Mutating a nanobody against a response regulator

The target is a response regulator transcription factor from Actinomycetes, possibly just one domain of it: MTERLMDLVSTGRATASPDPRLDRLSEREVEVLTRVGLGETNDEIASALHLSPATARTYVSRILAKLSARDRPELVVIAHRSGLVR

The starting binder is a nanobody (VHH), numbered sequentially along its chain: QVQLVESGGGSVQAGGSLRLSCAASGSTEEIIVMGWFRQAPGKEREGVAALLVPLGRTYYANSVKGRFTVSLDNAKNTVYLQMNSLKPEDTALYYCAAALLYSFEPFDPSKYDYWGQGTQVTVSA

Predicted starting complex, target first:
Amino acid sequence: MTERLMDLVSTGRATASPDPRLDRLSEREVEVLTRVGLGETNDEIASALHLSPATARTYVSRILAKLSARDRPELVVIAHRSGLVR
Amino acid sequence: QVQLVESGGGSVQAGGSLRLSCAASGSTEEIIVMGWFRQAPGKEREGVAALLVPLGRTYYANSVKGRFTVSLDNAKNTVYLQMNSLKPEDTALYYCAAALLYSFEPFDPSKYDYWGQGTQVTVSA
Repeated sequence: MTERLMDLVSTGRATASPDPRLDRLSEREVEVLTRVGLGETNDEIASALHLSPATARTYVSRILAKLSARDRPELVVIAHRSGLVR
Repeated sequence: QVQLVESGGGSVQAGGSLRLSCAASGSTEEIIVMGWFRQAPGKEREGVAALLVPLGRTYYANSVKGRFTVSLDNAKNTVYLQMNSLKPEDTALYYCAAALLYSFEPFDPSKYDYWGQGTQVTVSA
């Protein structure tokens, strides 16, 4: 099955984000953050998004830096507070 | 458990404007992405615009950038598609769709869980 997941570039905003730090995330980083919020491991994220485990780990590290988050549990909290997950 | 009802379609001359509405009901707090798709006769359904609801991010197909604007009225659970500078090639049946999980393929119809029945837009030369 050919990989269908492509990097997206947001072309605008309808409203301001509830957390301005989230405005810094790429579309792939938003999807990775969503899956972190769902409780997926890096290996599960890699499988779901057709990435290598090293690439998934890199996305998580980049998200931590961009959000000034200390660790993965903090990313889970951010994902839920922002409404990306229920 | 989400129902979507489109309205606002119609006929207009090239250069005109229309605003489509998509009223959502049911478990609307679970919606993560609202998308607009269209299908012209003899063509595949294609994504037009989308809104990542929690973050307010919008996405547009290249063919409509600068002419179409998606927006949300949270109080009414309604998403709008403002279509300006309409062209005959915009003629299509327009569908509203909702997804319960963000994917970075907002124009992939298989990523959407709920669909409206569509509203016709016809643009004459």

Every structure and binding effect described here is a computer prediction rather than a measurement.

Does T28→I raise, lower or preserve binding to the target? It is predicted to preserve it, more or less. Position 28 lies in the binder's CDR1, and neither the polar threonine nor the hydrophobic isoleucine keeps in contact with the target. The starting sequence remains the working design, against which each mutation is judged.

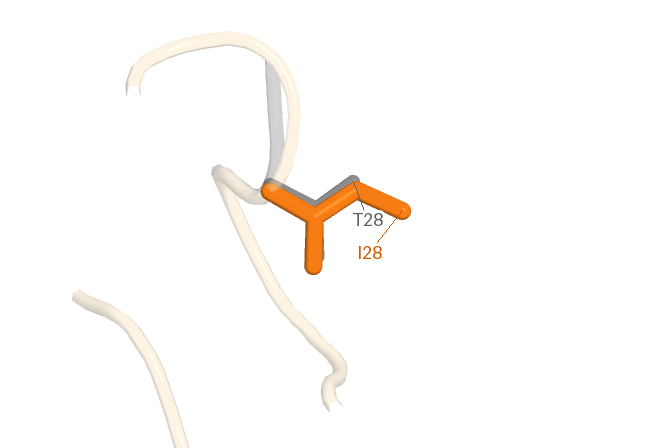
T28→I, with no target residue near enough to draw; in close-ups the old side chain is gray, the new one orange and target residues blue. Throughout, dashed lines are the polar contacts of just the one model drawn; the text counts only contacts that most of the models share.

Is Y102→K bad news for binding? Yes, the prediction is worse. In CDR3, Y102 hydrogen-bonds to the target's E27 and rests against V30 and E31 on the same helix. Lysine might seem a good partner for those glutamates, but this design has no reliable placement on the target. The broad ring probably offers a fit that a thin, charged chain cannot. Tyrosine stays.

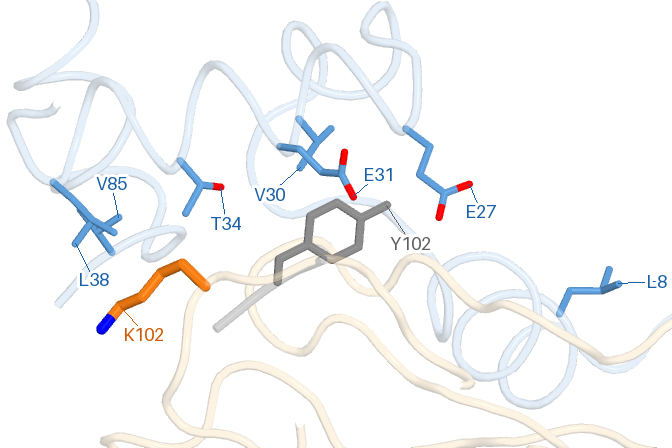
Y102→K with target residues including E27, V30 and E31.

Is there any binding benefit from E105→D? None, it is a predicted liability. E105, in CDR3, only grazes the target's R4 and L8. Aspartate keeps the charge on a shorter side chain, yet the binder's position becomes uncertain. Such light contacts do not explain the loss. The mutation is dropped.

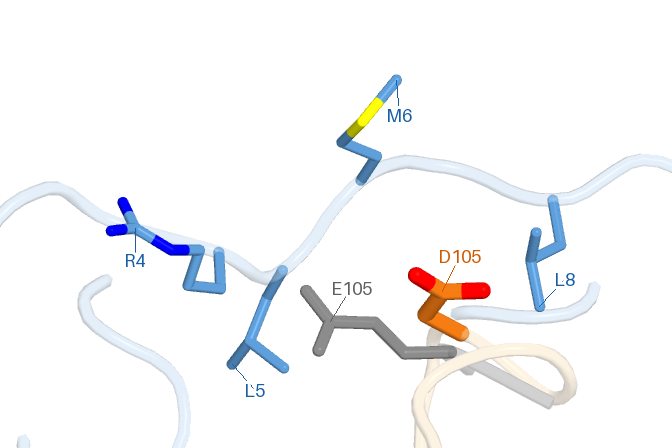
E105→D, laid onto the earlier pose, with the target's R4, L5, M6 and L8.

Does R57→I strengthen, weaken or maintain binding? It weakens it in the model. R57, in CDR2, forms a salt bridge with the target's E27, hydrogen-bonds to the backbone of L22 and L25, and lies against S10 and R13. Isoleucine would remove the like-charge pairing with R13, but its side chain can make none of those polar bonds, which likely explains why no dependable pose emerges. Arginine is retained.

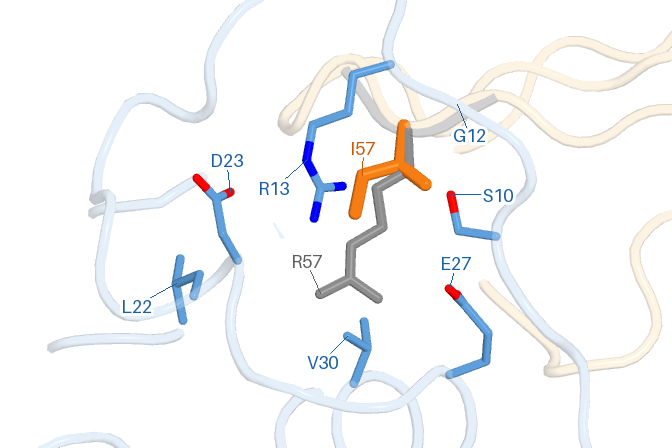
R57→I, laid onto the earlier pose, with target residues including R13, L22 and E27.

Does F104→M spell trouble for binding? No, the prediction is good news. In CDR3, F104 sits against the target's L5, E27, R28 and E31, with its backbone hydrogen-bonded to E31. Methionine keeps all of this except the L5 contact, and elsewhere the binder's R57 loses touch with the target's R13. A flexible side chain may settle along the helix more easily than a rigid ring. M104 enters the working design.

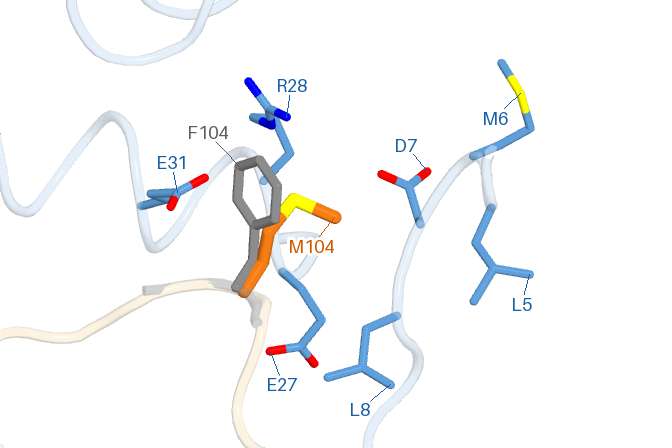
F104→M with target residues including L5, E27, R28 and E31.

Does binding gain anything from E29→Y? Yes, there is a predicted benefit. This CDR1 position hydrogen-bonds through its backbone to the target's R86 both before and after the mutation. The new contact comes from the binder's I32, which now leans on R86 too. Trading a charge for an aromatic ring may seat the loop better, though the effect looks indirect. Y29 is carried forward.

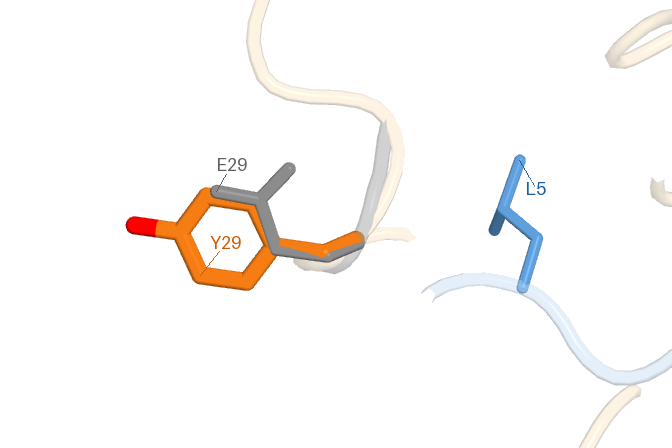
E29→Y, with the old binder laid onto the new pose, and the target's L5.

Does L52→I + Y102→I raise, lower or preserve binding? It lowers predicted binding sharply. L52, in CDR2, only brushes the target's V30 and L84, while Y102 supplies its ring against V30 and E31 and its hydrogen bond to E27. With both replaced, the model cannot place the binder with confidence. Losing tyrosine is a plausible cause, but the two effects cannot be separated. Neither mutation is kept.

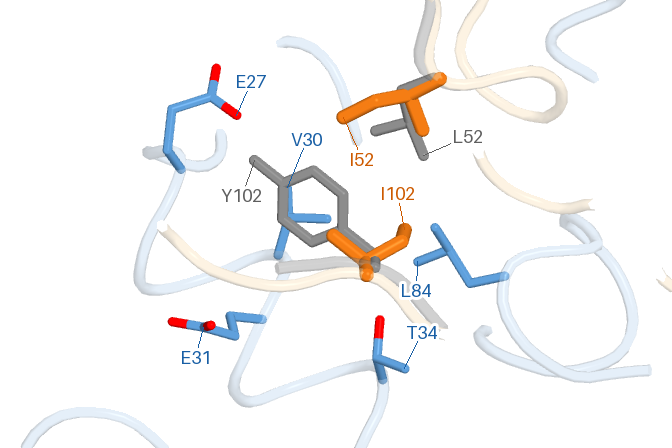
L52→I + Y102→I, laid onto the earlier pose, with target residues including E27, V30, E31 and L84.

Is M104→F bad news for the binder? Yes, very bad news in the prediction. M104 lies along the target's E27, R28 and E31, and restoring phenylalanine leaves no trustworthy pose. This agrees with the earlier preference for methionine. The size of the drop is harder to explain, since the starting design accommodated phenylalanine; perhaps the fit has changed with Y29 present. Methionine stays.

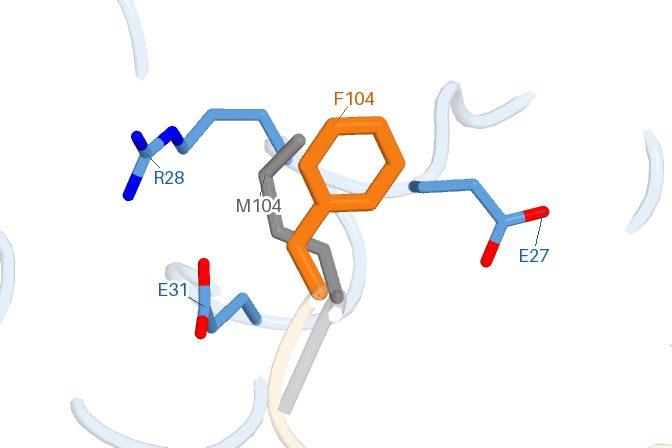
M104→F, laid onto the earlier pose, with the target's E27, R28 and E31.

Is there any benefit from I32→Y + S103→K? None, the pair is a large predicted liability. I32, in CDR1, rests on the target's R86, and S103, in CDR3, is just within reach of the target's E31. Both replacements are bulkier and might crowd the interface, even though lysine complements the glutamate's charge. The binding arrangement becomes unclear, and neither mutation can be singled out. Both are discarded.

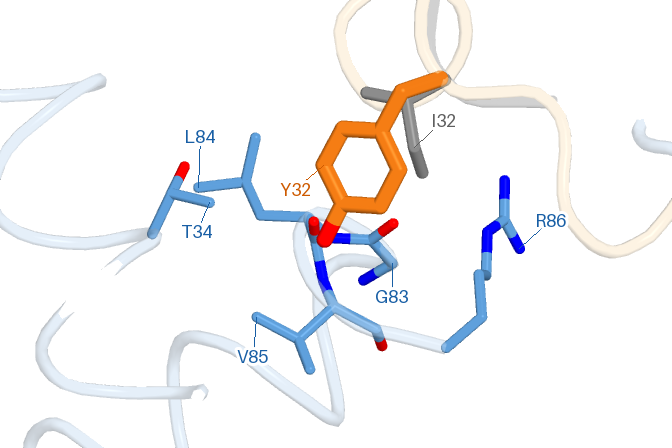
I32→Y from the paired mutation, laid onto the earlier pose, with target residues including L84, V85 and R86.

Does I32→L improve, reduce or preserve binding? It greatly reduces it, according to the model. Leucine has the same atoms as isoleucine but branches farther from the backbone. Where I32 meets the target's R86, L32 yields no convincing complex. Shape therefore seems to matter here, either for that contact or for supporting the binder's own loop. Isoleucine remains.

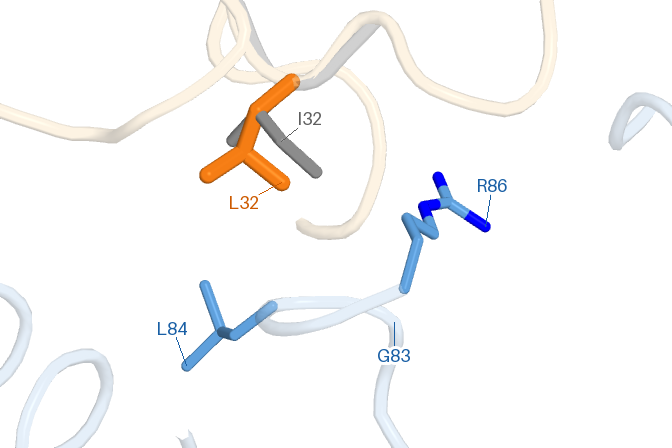
I32→L, laid onto the earlier pose, with the target's G83, L84 and R86.

Does L55→D spell trouble for binding? Yes, serious trouble is predicted. L55, in CDR2, nestles among the target's L22, V30 and L84, a hydrophobic patch. Aspartate would have to shed water there with no opposite charge among those residues to compensate. That probably accounts for the failure to find a reliable pose. Leucine is kept.

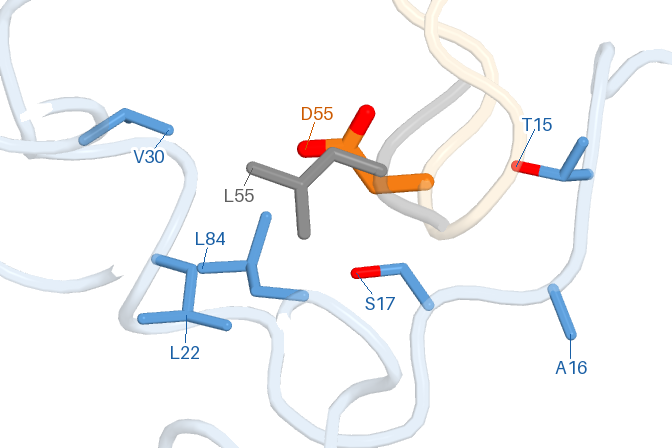
L55→D, laid onto the earlier pose, with target residues including L22, V30 and L84.

Does binding gain anything from Y59→H + Y102→L? No, it is expected to suffer badly. Y59 in CDR2 and Y102 in CDR3 both hydrogen-bond to the target's E27, and Y102 also covers V30 and E31. Histidine is shorter than tyrosine and leucine has no polar group, so the glutamate may lose both partners. The binder's placement is uncertain, and the blame cannot be divided. The working design is unchanged.

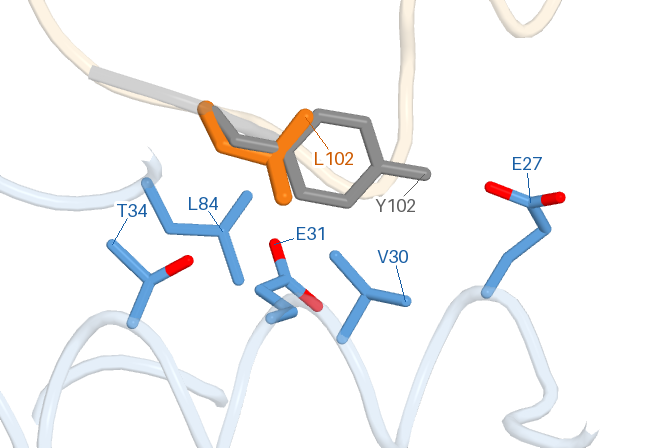
Y102→L from the paired mutation, laid onto the earlier pose, with target residues including E27, V30 and E31.

Does Y102→V raise, lower or preserve binding? It lowers it steeply in the prediction. Valine has neither the hydroxyl for the target's E27 nor the ring's reach across V30 and E31, and no clear pose results. Designs with lysine, isoleucine or leucine here also fare worse, the last two alongside other mutations. Together they suggest that neither positive charge nor an aliphatic side chain can stand in for tyrosine, which stays.

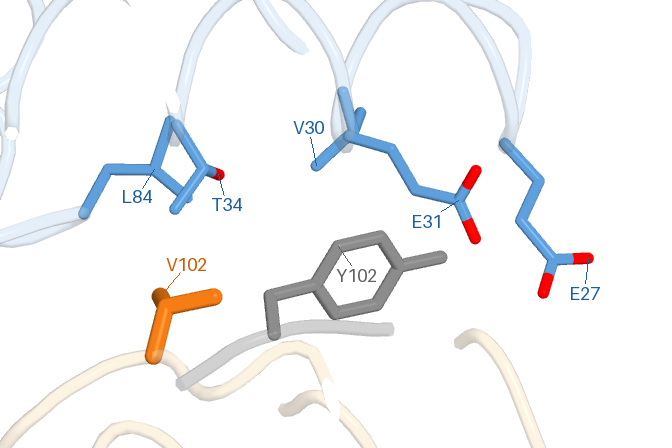
Y102→V with the target's E27, V30, E31, T34 and L84.

Is G56→D + L101→S bad news for binding? Yes, the predicted loss is large. G56, in CDR2, skims the target's A14 and T15, and L101, in CDR3, lightly meets its T34, R35 and L38. Aspartate could strain a turn that needs glycine, while serine strips away hydrophobic bulk. Either might be why the model finds no secure placement, as the faint contacts settle little. Both are left behind.

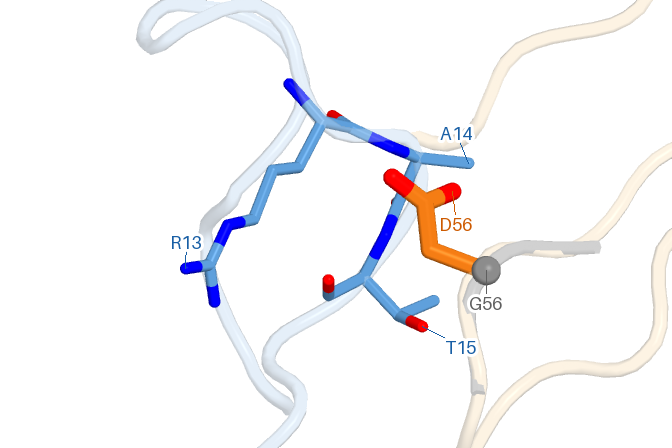
G56→D from the paired mutation, laid onto the earlier pose, with the target's R13, A14 and T15.

Is there any binding benefit from P106→S? Yes, a predicted benefit. P106, in CDR3, touches the target's L8 in the starting design but has no lasting contact by now, and serine makes none either. Nearby, however, the binder's S103 gains a hydrogen bond to the target's E31. Removing proline's backbone constraint may let the loop adjust to form it. S106 joins the working design.

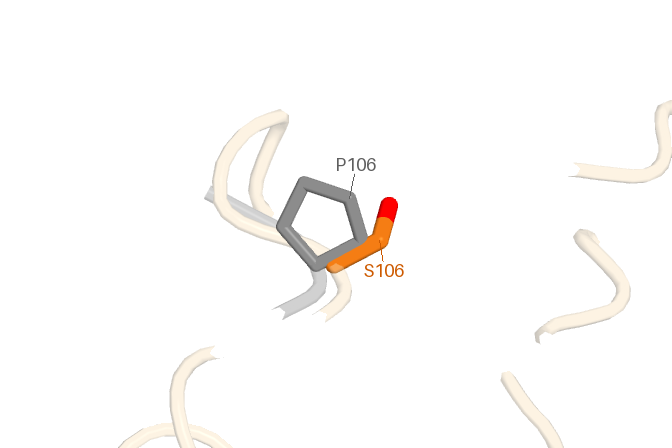
P106→S, with no target residue near enough to draw.

Does T28→I + Y59→K strengthen, weaken or maintain binding? It is predicted to strengthen it. K59 still lies against the target's E27, but replaces the tyrosine's hydrogen bond with a salt bridge. The pose shifts, and I28 meets the target's R4 and L5, where threonine had no steady contact. The binder's Y29, L52 and N74 gain contacts with the target's E3, L84 and M6, respectively. Meanwhile the binder's R57 gives up its salt bridge to E27, and Y102 its hydrogen bond.

T28→I alone makes little difference in the starting design, but both the background and the pose have since changed, so the credit belongs to the pair. Both mutations are carried forward.

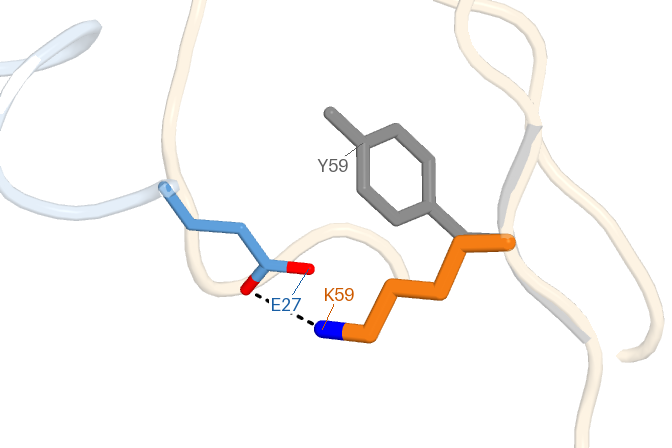
Y59→K from the paired mutation, with the old binder laid onto the new pose, and the target's E27.

Does D108→S spell trouble for binding? No, the prediction is neither good nor bad. Neither aspartate nor serine at this CDR3 position holds a contact with the target, so the charge seems to matter little. The working design keeps D108.

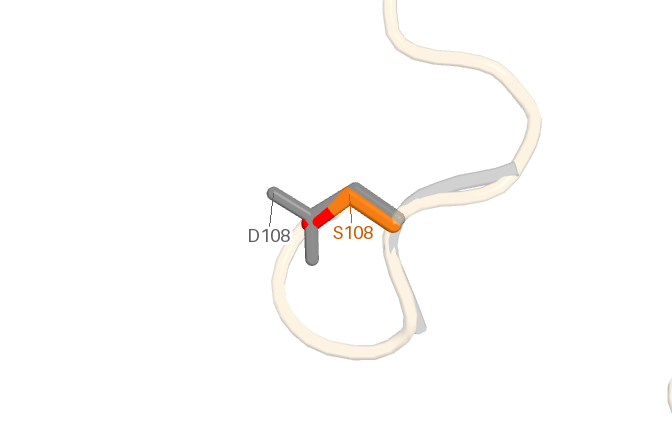
D108→S, with no target residue near enough to draw.

The best design overall carries T28→I + E29→Y + Y59→K + F104→M + P106→S. It is predicted to bind far better than the start, with a confidently modelled interface, and its sequence is: QVQLVESGGGSVQAGGSLRLSCAASGSIYEIIVMGWFRQAPGKEREGVAALLVPLGRTKYANSVKGRFTVSLDNAKNTVYLQMNSLKPEDTALYYCAAALLYSMESFDPSKYDYWGQGTQVTVSA

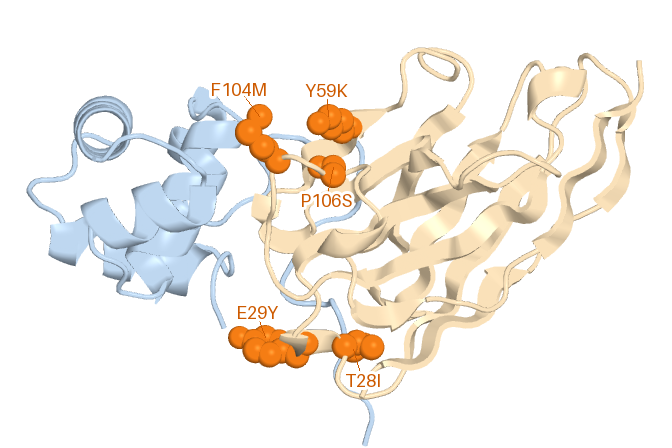
The whole final complex, with the target pale blue, the binder pale orange and side chains that differ from the start as orange spheres.

What does this target want from a binder? Along its helix bearing E27, R28, V30 and E31, the predictions favor tyrosine at binder position 102, flexible methionine at 104, and serine at 103 to hydrogen-bond with E31. Serine at 106 appears to help indirectly. The target's E27 has a positively charged partner at both the start and the end, first R57 and then K59, while R57 keeps its hydrogen bonds to the backbone of the target's L22 and L25.

The target's hydrophobic L22, V30 and L84 suit leucine at binder position 55, supported by L52 against L84 and P54 against G83. Its R86 is met by the binder's I32 and the backbone of Y29. In the final pose, the target's N-terminal stretch from E3 to M6 also engages the binder's I28, Y29 and V53 and the framework residues L72, N74 and N77, through side-chain contact and asparagine hydrogen bonds to the backbone of L5.

The predictions argue against putting aspartate into the hydrophobic patch, replacing the binder's R57 with isoleucine, giving up the ring at 102 or restoring the one at 104. They also warn against assuming that a conservative mutation is safe, since both I32→L and E105→D reduce predicted binding.